The target is uS15, a protein of the small subunit of the bacterial ribosome. The site is mostly helical and centres on the stretch from a threonine–lysine pair through an acidic patch to a nearby arginine, with contributions from neighbouring helices and both ends of the chain.

Target sequence: MALAKEIVESVTKEHQRGEKDTGSTEVQVALLTKKIEYLTEHLGRNKKDFGARRGLLKMVGQRRRLLRYLNNNDHAGYVGLVKKLGLKR

Starting antibody Fv: VH: QVQLKQSGAELVRPGASVKLSCKASGYDFTGRFMNWLKKRPGQGLEWIARISPFDDDIYYNENFKDKATLTAEKSSSNVYMQLSSLTSEDSAVYFCARVKVDTDQPTIGGFDVWGTGTTVTVSS VL: DIVMTQSQKFMSTSGGDRVSITCKTSQNVGNHLAWFQQKPGQSPKLLIYSASTRHTGVSDRFTGSGSGTEFIFTISYAQSEDLADYFCHQYNDDPLTFGAGTKLELK

The two are predicted to dock like this:
């Protein structure tokens, strides 16, 4: 699922650490969270789309690895992001 | 902050139509379904329909498919529900609502974000 | 349509007691069951989803259990702010359906 350019720009701006930060861990986690939200709701109503379910679980795993990296390298940033995105831990 | 702002109360005559609005803010409007629900005094909630503003895909409760028509306007982040051929049975509070998505499990849940409701009174 | 039955229309509390509300479904809904609280003039508030998962910010005094066709919602230590209508909701199949509610009253 590709996100619209306007969505990508908005999320990047909201989560970037500075004006030129377009690929940071925080931005990547935020973008994955948007994709996970969309696909989770889709699969809640389309339970037999097993290909999409596999992709969803892969993205959840990828986000978890990025959050672990962030926590290990910038714990304060991790806490702020988790709170901002409404994630657990 | 996520908000759903609904249009004001309506007093309408039998046989008329009414168009209710629900304006979303604080989240990616096109990425989520919007639902409409009906509440009459002394009765449980009834689910009317949901719409995806992404592609205008709509799912109706069969009991409401000849009563309600949903549309979405991406540019204004609005969802509309038109109720047609109004009778006293349509007098109710109508809510728009968004389903909970738990991205950690992952799973959907019940409705976690609600509009404040729009009261429709059909006078006879 | 999946029928949601809450056998108790009213329940009473004197405060500080344990209150349990049962919801039965006419078909198996797995764990796709939620509980709501609604006070007069307000929108419903989500308390529990997935049968037993508390929604963010919900007090641990509220618990849910059950699966399939029989579910229980419990307030472990009822307080005056808990006086409200409580209803179950299934989101396993369209059309989405709701229980008629149980009103918790002060005795």
């Amino acid at each position: 699922m590709a996100l619209a350019k306007e969505i990508v720009e908005s999320v990047t701006k909201e989560h970037q650490r500075g004006e030129k930060d377009t690929g940071s861990t925080e931005v990547q986690v935020a973008l994955l969270t948007k994709k996970i939200e969309y696909l989770t709701e889709h699969l809640g109503r389309n339970k037999k789309d097993f290909g999409a379910r596999r992709g969803l679980l892969k993205m959840v795993g990828q986000r978890r690895r990025l959050l672990r990296y962030l926590n290990n390298n910038d714990h304060a940033g991790y806490v702020g992001l988790v709170k901002k995105l409404g994630l657990k831990r | 902050q996520v908000q759903l702002k609904q249009s004001g109360a309506e007093l309408v005559r039998p046989g008329a139509s009414v168009k209710l609005s629900c304006k979303a803010s604080g989240y990616d409007f096109t990425g989520r379904f919007m639902n409409w629900l009906k509440k009459r005094p002394g009765q449980g909630l009834e689910w009317i329909a949901r719409i995806s503003p992404f592609d205008d895909d709509i799912y109706y409760n069969e009991n409401f498919k000849d009563k309600a028509t949903l549309t979405a306007e991406k540019s204004s982040s609005n969802v509309y529900m038109q109720l047609s051929s109004l009778t006293s049975e349509d007098s109710a509070v109508y809510f728009c609502a968004r389903v909970k998505v738990d991205t950690d499990q992952p799973t959907i849940g019940g409705f976690d974000v609600w509009g404040t409701g729009t009261t429709v009174t059909v006078s006879s | 349509d999946i029928v949601m039955t809450q056998s108790q229309k009213f329940m009473s509390t004197s405060g500080g007691d344990r209150v349990s509300i049962t919801c039965k479904t006419s078909q198996n809904v797995g764990n796709h069951l939620a509980w709501f609280q609604q006070k007069p003039g307000q929108s419903p508030k989500l308390l529990i989803y997935s049968a037993s998962t508390r929604h963010t910010g919900v007090s641990d005094r509220f618990t849910g259990s059950g699966s399939g066709t029989e579910f229980i919602f419990t307030i472990s230590y009822a307080q005056s702010e808990d006086l409200a209508d409580y209803f179950c909701h299934q989101y396993n199949d369209d059309p989405l359906t709701f229980g008629a509610g149980t009103k918790l009253e002060l005795k």

All structures and binding effects described here are computed, and none is measured. Antibody residues carry H: for the heavy chain or L: for the light chain, target residues have no prefix, and numbering is sequential along each chain. Each candidate is built on, and compared with, the best design so far, called the template.

At the start, CDR-H3 lies across Ile36, Glu37, Thr40, Glu41, Gly44, Leu56 and Val60, and makes polar contacts with Arg63 and Lys88. CDR-H1 meets Ile7 and Glu41, CDR-H2 meets Met1 and Arg45, and L:Asn92 forms a backbone hydrogen bond with Lys47.

## Candidate 1: H:R50K and H:D102Q

Assuming the binder acquires H:R50K and H:D102Q, the complex is predicted to be less stable. In CDR-H2, H:Lys50 rests against Arg45 as the arginine did, so like charges remain close together. In CDR-H3, neutral H:Gln102 gives up the aspartate's salt bridge to Lys88 and only grazes Thr40. H:Asp104 also loses its bonds to Arg63 and Lys88. These losses probably outweigh some new packing on Ala4 and Glu41.

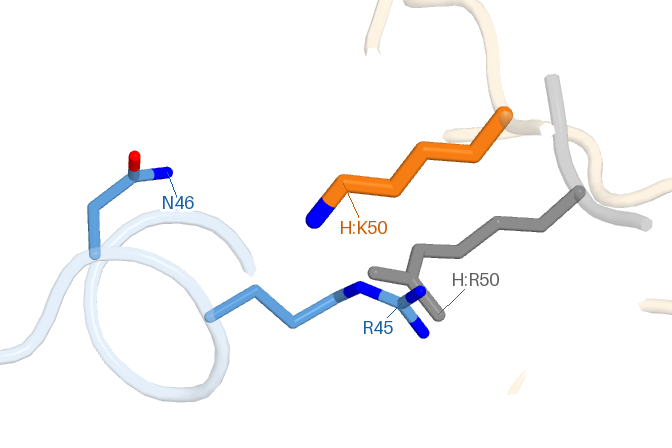
H:R50K beside Arg45 and Asn46, with the old side chain in gray, the new one in orange and target residues in blue. Only one of the repeated predictions is pictured each time, with dashes for its possible hydrogen bonds; the description keeps to bonds found in a majority of the models.

## Candidate 2: H:T103V

H:T103V seems, in the model, to diminish affinity greatly. H:Thr103 of CDR-H3 packs against Ile36 and Glu37 and hydrogen bonds to Arg63 through both backbone and side chain. Valine has nearly the same shape but no hydroxyl, and the candidate has no reliable binding pose. Losing that polar group plausibly contributes.

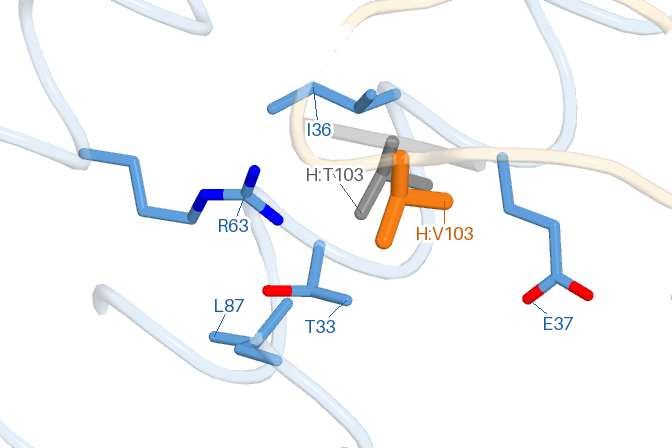
H:T103V among Thr33, Ile36, Glu37, Arg63 and Leu87.

## Candidate 3: H:D104N and H:T107I

After H:D104N and H:T107I, the binder likely binds more loosely, by prediction. H:Asp104 forms a salt bridge with Arg63 and a hydrogen bond with the Lys88 backbone, while H:Thr107 just brushes Thr40. Removing a negative charge from this basic corner may be costly, but the placement of the binder becomes uncertain and the two effects cannot be separated.

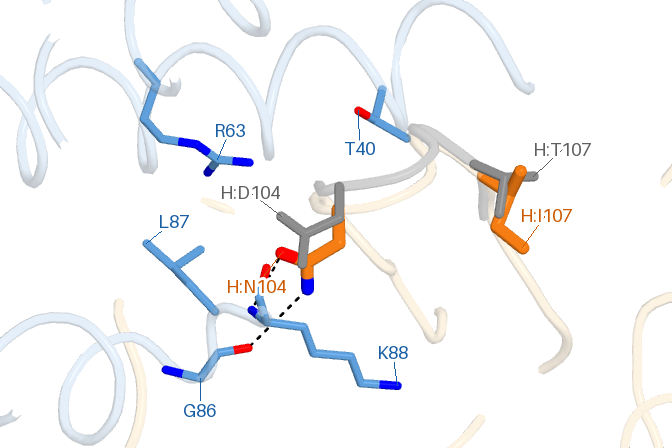
H:D104N and H:T107I with Thr40, Arg63, Gly86, Leu87 and Lys88.

## Candidate 4: H:V101H

With H:V101H, predicted binding weakens sharply. H:Val101 in CDR-H3 sits against Glu37 and Thr40 on the face of the helix. Histidine brings a larger, polar ring, and the model no longer settles on a pose. The spot may suit only a compact side chain.

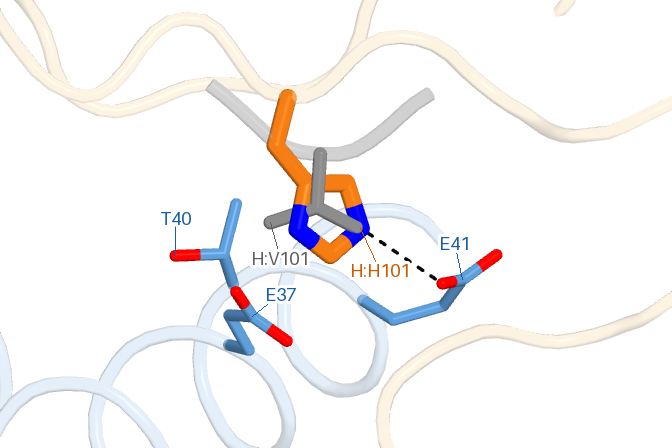
H:V101H facing Glu37, Thr40 and Glu41.

## Candidate 5: H:G31Q and H:V101P

What H:G31Q and H:V101P do is reduce computed binding by a wide margin. H:Gly31 in CDR-H1 lies at the edge of contact with Tyr38 and Glu41, where a glutamine might crowd the helix. Proline at H:101 constrains the backbone that holds valine against Glu37 and Thr40. No dependable pose emerges, and either replacement could be responsible.

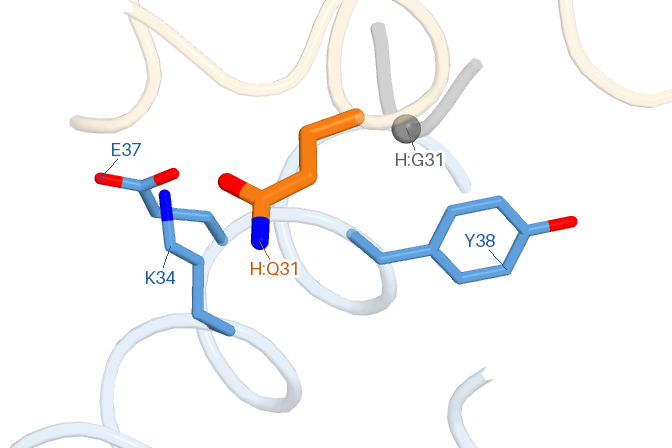
H:G31Q laid onto the template's pose, near Lys34, Glu37 and Tyr38.

## Candidate 6: H:R32A and H:T103N

Should the binder acquire H:R32A and H:T103N, the complex is expected to be far less stable. Alanine cannot make the salt bridge from H:Arg32 to Glu41. Asparagine keeps H:103 polar but changes the shape that fits against Ile36 and Glu37 while reaching Arg63. With both sites altered, the model cannot place the binder with confidence.

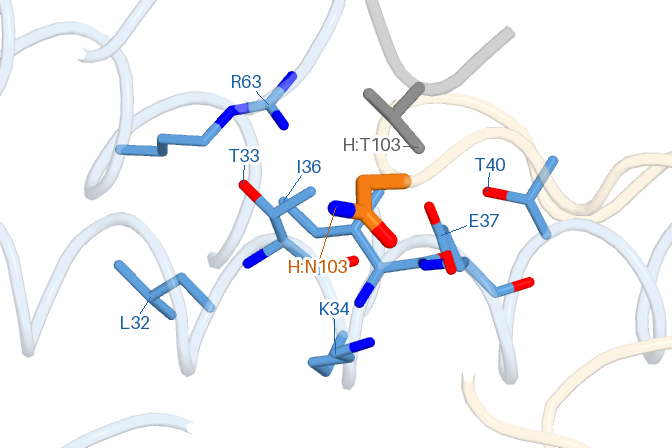
H:T103N laid onto the template's pose, near Thr33, Ile36, Glu37, Thr40 and Arg63.

## Candidate 7: H:D104E and L:H55N

H:D104E with L:H55N seems to enhance predicted affinity. H:Glu104 gives up the aspartate's salt bridge to Arg63 but keeps the hydrogen bond to the Lys88 backbone, and its longer side chain packs against Leu87 and Lys88. H:Arg32 also comes to rest on Tyr38. Position L:55, in CDR-L2, has no lasting target contact before or after. The glutamate is thus the likelier cause, although it is not tested alone. Both replacements enter the template.

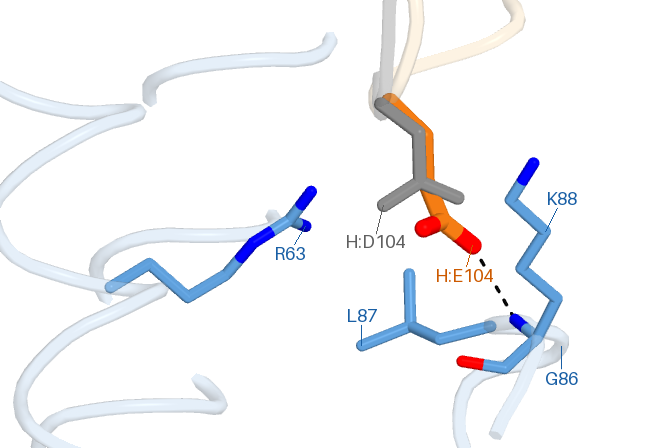
H:D104E with Arg63, Gly86, Leu87 and Lys88.

## Candidate 8: H:P106I and H:I108V

After H:P106I and H:I108V, the modelled binder likely binds far more loosely. H:Ile106 still covers the hydrophobic pair Leu56 and Val60, but lacks the proline ring that may brace CDR-H3. H:Ile108 lies on Thr40, Glu41 and Gly44, whereas the shorter valine only skims Thr40 and Glu41. CDR-H1 also loses the H:Asp28 hydrogen bond and H:Arg32 packing at Tyr38, which suggests that the disturbance spreads.

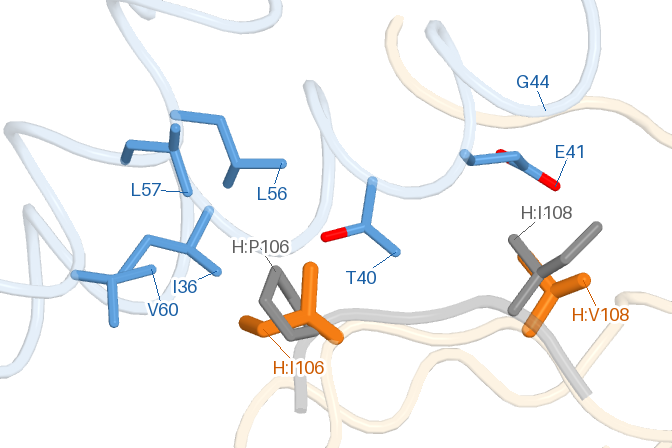
H:P106I and H:I108V against Thr40, Glu41, Gly44, Leu56 and Val60.

## Candidate 9: H:D28E and H:R32K

With H:D28E and H:R32K, computed binding weakens. In the template, H:Asp28 packs on Ile7 and Tyr38 and hydrogen bonds to Tyr38. Glutamate turns instead to Ser10 and Lys34. H:Arg32 lies along Glu37, Tyr38 and Glu41, forming salt bridges with both glutamates, while lysine keeps only the bridge to Glu37. Both charges are preserved, so the length and shape of the side chains appear to matter in CDR-H1.

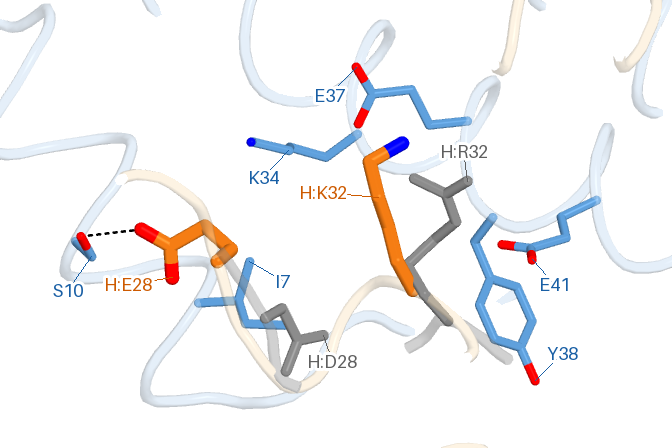
H:D28E and H:R32K with Ile7, Ser10, Lys34, Glu37, Tyr38 and Glu41.

## Candidate 10: H:T103L

The predicted effect of H:T103L is to reduce binding. Leucine keeps the backbone bond to Arg63 and the contact with Glu37, and trades Ile36 for Thr33 and Leu87. The side-chain hydrogen bond to Arg63 disappears, as does H:Arg32 packing on Tyr38. Unlike the valine candidate, this one retains a pose, perhaps because the extra reach partly compensates for the missing hydroxyl, though the template also differs.

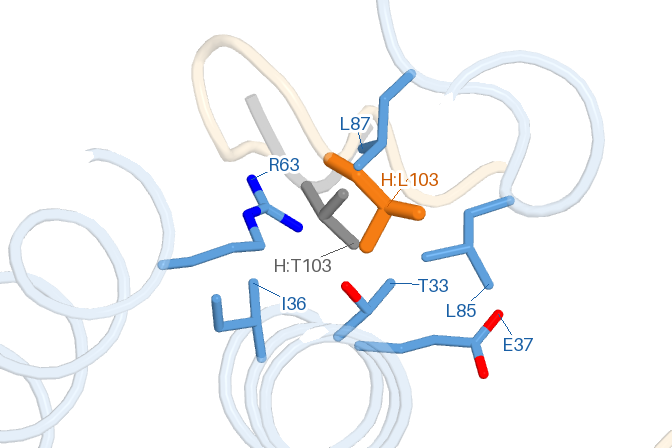
H:T103L among Thr33, Ile36, Glu37, Arg63, Leu85 and Leu87.

## Candidate 11: H:I108V

Assuming the binder acquires H:I108V alone, the modelled complex will be less stable. Valine still packs on Thr40 but no longer on Glu41 or Gly44, and H:Arg32 slips off Tyr38. Glycine leaves a hollow in a helix surface, which isoleucine's extra carbon probably helps to fill. The larger loss in candidate 8 suggests that replacing H:Pro106 adds a cost of its own.

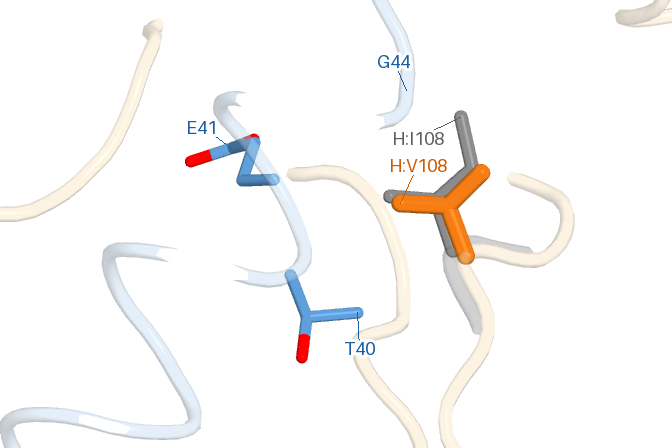
H:I108V over Thr40, Glu41 and Gly44.

## Candidate 12: H:D57E and H:T103P

H:D57E with H:T103P seems to diminish predicted affinity severely. H:Asp57 in CDR-H2 has no persistent target contact in this template. Proline at H:103 removes the hydroxyl that bonds to Arg63 and restricts the backbone, making it the stronger suspect, but there is no trustworthy pose to confirm this.

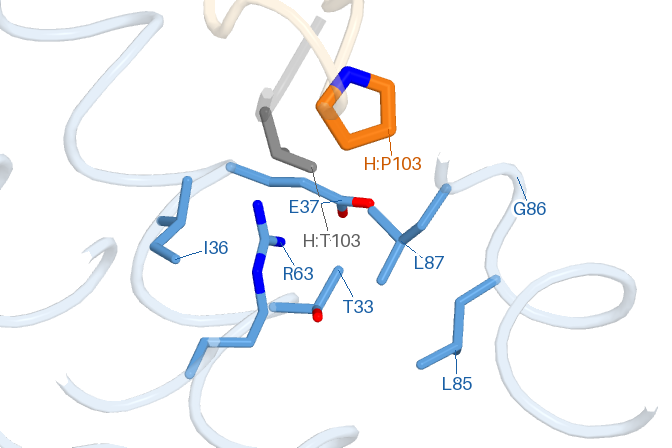
H:T103P near Thr33, Ile36, Glu37, Arg63 and Leu87.

## Candidate 13: H:Y59D and H:I108R

After H:Y59D and H:I108R, the binder is expected to bind much more loosely. H:Tyr59 in CDR-H2 does not regularly touch the target. Arginine at H:108 puts a long, charged side chain where isoleucine fits over Thr40, Glu41 and Gly44, not far from the positive Arg45 and Lys47. Crowding or repulsion is plausible, but the pose is unresolved and H:Y59D may contribute.

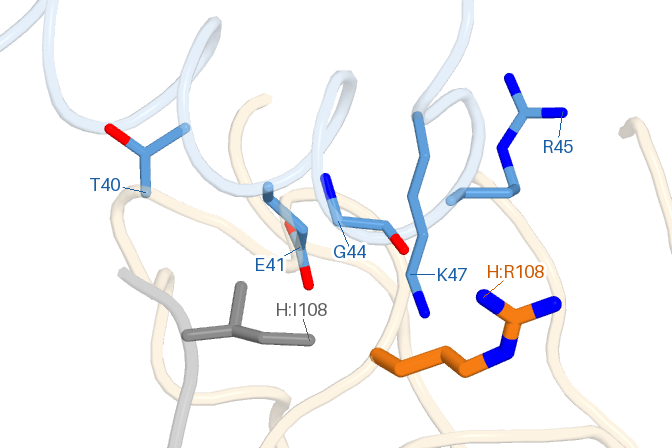
H:I108R laid onto the template's pose, near Thr40, Glu41, Gly44, Arg45 and Lys47.

## Candidate 14: H:V101Q

With H:V101Q, modelled binding falls steeply. Glutamine could in principle hydrogen bond to Glu37 or Thr40, where valine only packs, yet no convincing pose results. Taken with the histidine and proline candidates, this suggests a need for valine's small, branched, nonpolar shape.

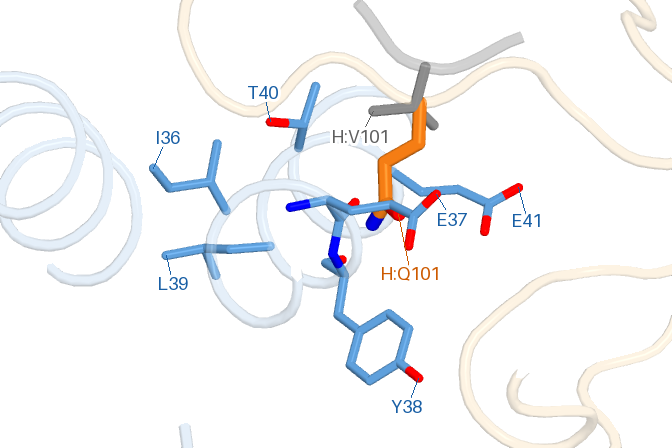
H:V101Q laid onto the template's pose, near Ile36, Glu37, Thr40 and Glu41.

## Candidate 15: H:F33T

What H:F33T does is boost predicted binding substantially. H:Phe33 in CDR-H1 packs on Glu41 and makes a backbone hydrogen bond to it. Threonine keeps that bond, adds side-chain hydrogen bonds to Glu41 and Arg45, and packs against Arg45. A hydroxyl can both donate and accept, so it likely suits this oppositely charged pair better than a bulky ring.

Around it, H:Ser52 gains a hydrogen bond to Arg45, H:Thr30 a hydrogen bond to Tyr38, and H:Asp28 a salt bridge to Lys34. In exchange, H:Asp28 leaves Ile7, and H:Arg32 stops packing on Glu37 and Tyr38. This candidate becomes the template.

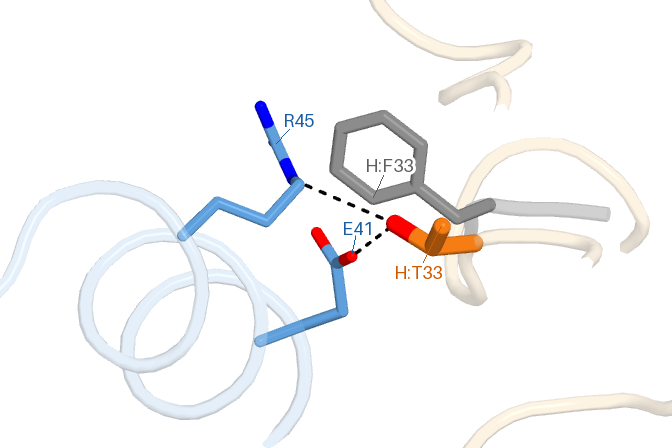
H:F33T beside Glu41 and Arg45.

## Candidate 16: H:D55L and H:D57H

If the binder acquires H:D55L and H:D57H, the complex is predicted to be less stable. In the new template, both CDR-H2 aspartates form salt bridges with Arg45, and neither leucine nor histidine holds a contact. H:Thr33 loses its bond to Arg45 too, and CDR-H1 reverts to its earlier packing, dropping the new links to Lys34 and Tyr38. The acidic pair appears to support the wider polar network.

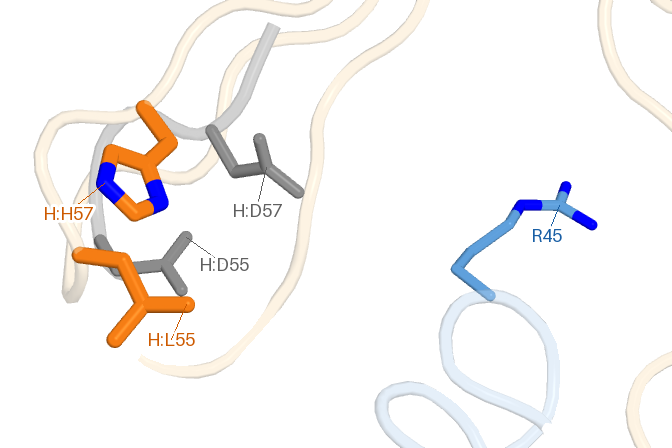
H:D55L and H:D57H near Arg45.

## Candidate 17: H:D57Y

H:D57Y seems, by computation, to diminish affinity. An aromatic ring can stack on arginine, but this tyrosine hardly reaches Arg45, and the aspartate's salt bridge is gone. H:Ser52 loses its hydrogen bond to Arg45, H:Arg50 its packing there, and H:Asp28 its bridge to Lys34. The ring appears to be a poor substitute for the charge.

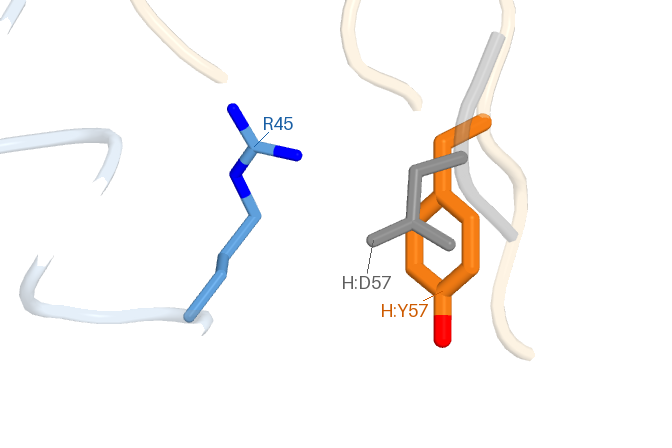
H:D57Y near Arg45.

## Candidate 18: H:D57G

After H:D57G, the binder likely binds more loosely in the model. Glycine removes the salt bridge to Arg45 without adding bulk, so the missing carboxylate is a plausible common cause in candidates 16 to 18. H:Thr33 loses its hydrogen bond to Arg45, and the positive charge of H:Arg50 again comes close to that residue. New packing on His42 and Thr40 does not appear to compensate.

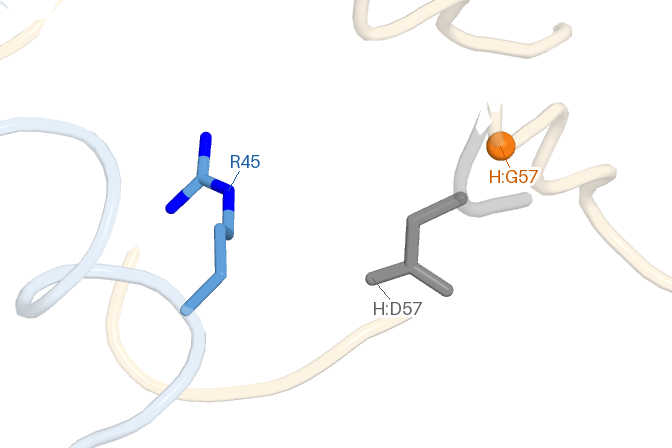
H:D57G near Arg45.

## The resulting design

The best design overall is candidate 15, carrying H:F33T, H:D104E and L:H55N. It is predicted to bind far better than the starting antibody, with a confidently modelled interface.

Final sequence: VH: QVQLKQSGAELVRPGASVKLSCKASGYDFTGRTMNWLKKRPGQGLEWIARISPFDDDIYYNENFKDKATLTAEKSSSNVYMQLSSLTSEDSAVYFCARVKVDTEQPTIGGFDVWGTGTTVTVSS VL: DIVMTQSQKFMSTSGGDRVSITCKTSQNVGNHLAWFQQKPGQSPKLLIYSASTRNTGVSDRFTGSGSGTEFIFTISYAQSEDLADYFCHQYNDDPLTFGAGTKLELK

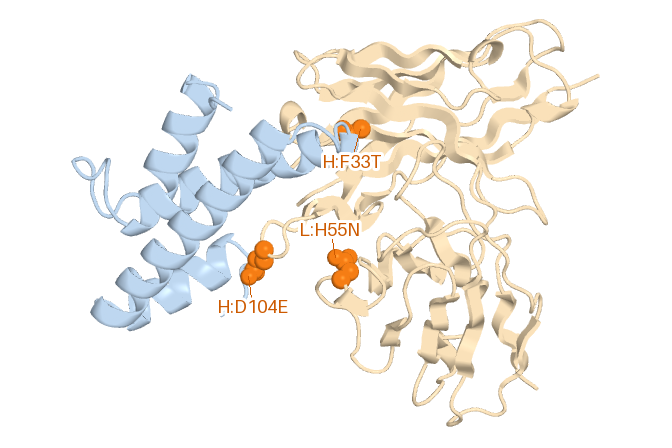
The final complex, with the target in pale blue, the binder in pale orange and the side chains that differ from the start as orange spheres.

## What this target wants

At Glu41 and Arg45, the predictions favor a small hydroxyl side chain, H:Thr33, supported by H:Ser52 and the acidic H:Asp55 and H:Asp57. Further along the helix, they favor keeping H:Asp28 at Lys34 and Tyr38, H:Thr30 at Tyr38, and H:Arg32 at Glu37.

In CDR-H3, they favor closely fitted side chains: compact H:Val101 on Glu37 and Thr40, H:Pro106 on Leu56 and Val60, and H:Ile108 over Gly44. H:Thr103 combines packing on Ile36 with hydrogen bonding to Arg63. Glutamate at H:104 reaches Leu87 and Lys88, although its predicted benefit is seen only together with L:H55N.

The predictions argue against larger polar residues at H:101, losing the hydroxyl at H:103, shortening H:108, and removing the negative charges around Arg45. Proline at H:101 or H:103 and arginine at H:108 also fare badly, though only tested in pairs. Even replacements that look conservative, such as threonine to valine or isoleucine to valine, lower predicted binding on this surface.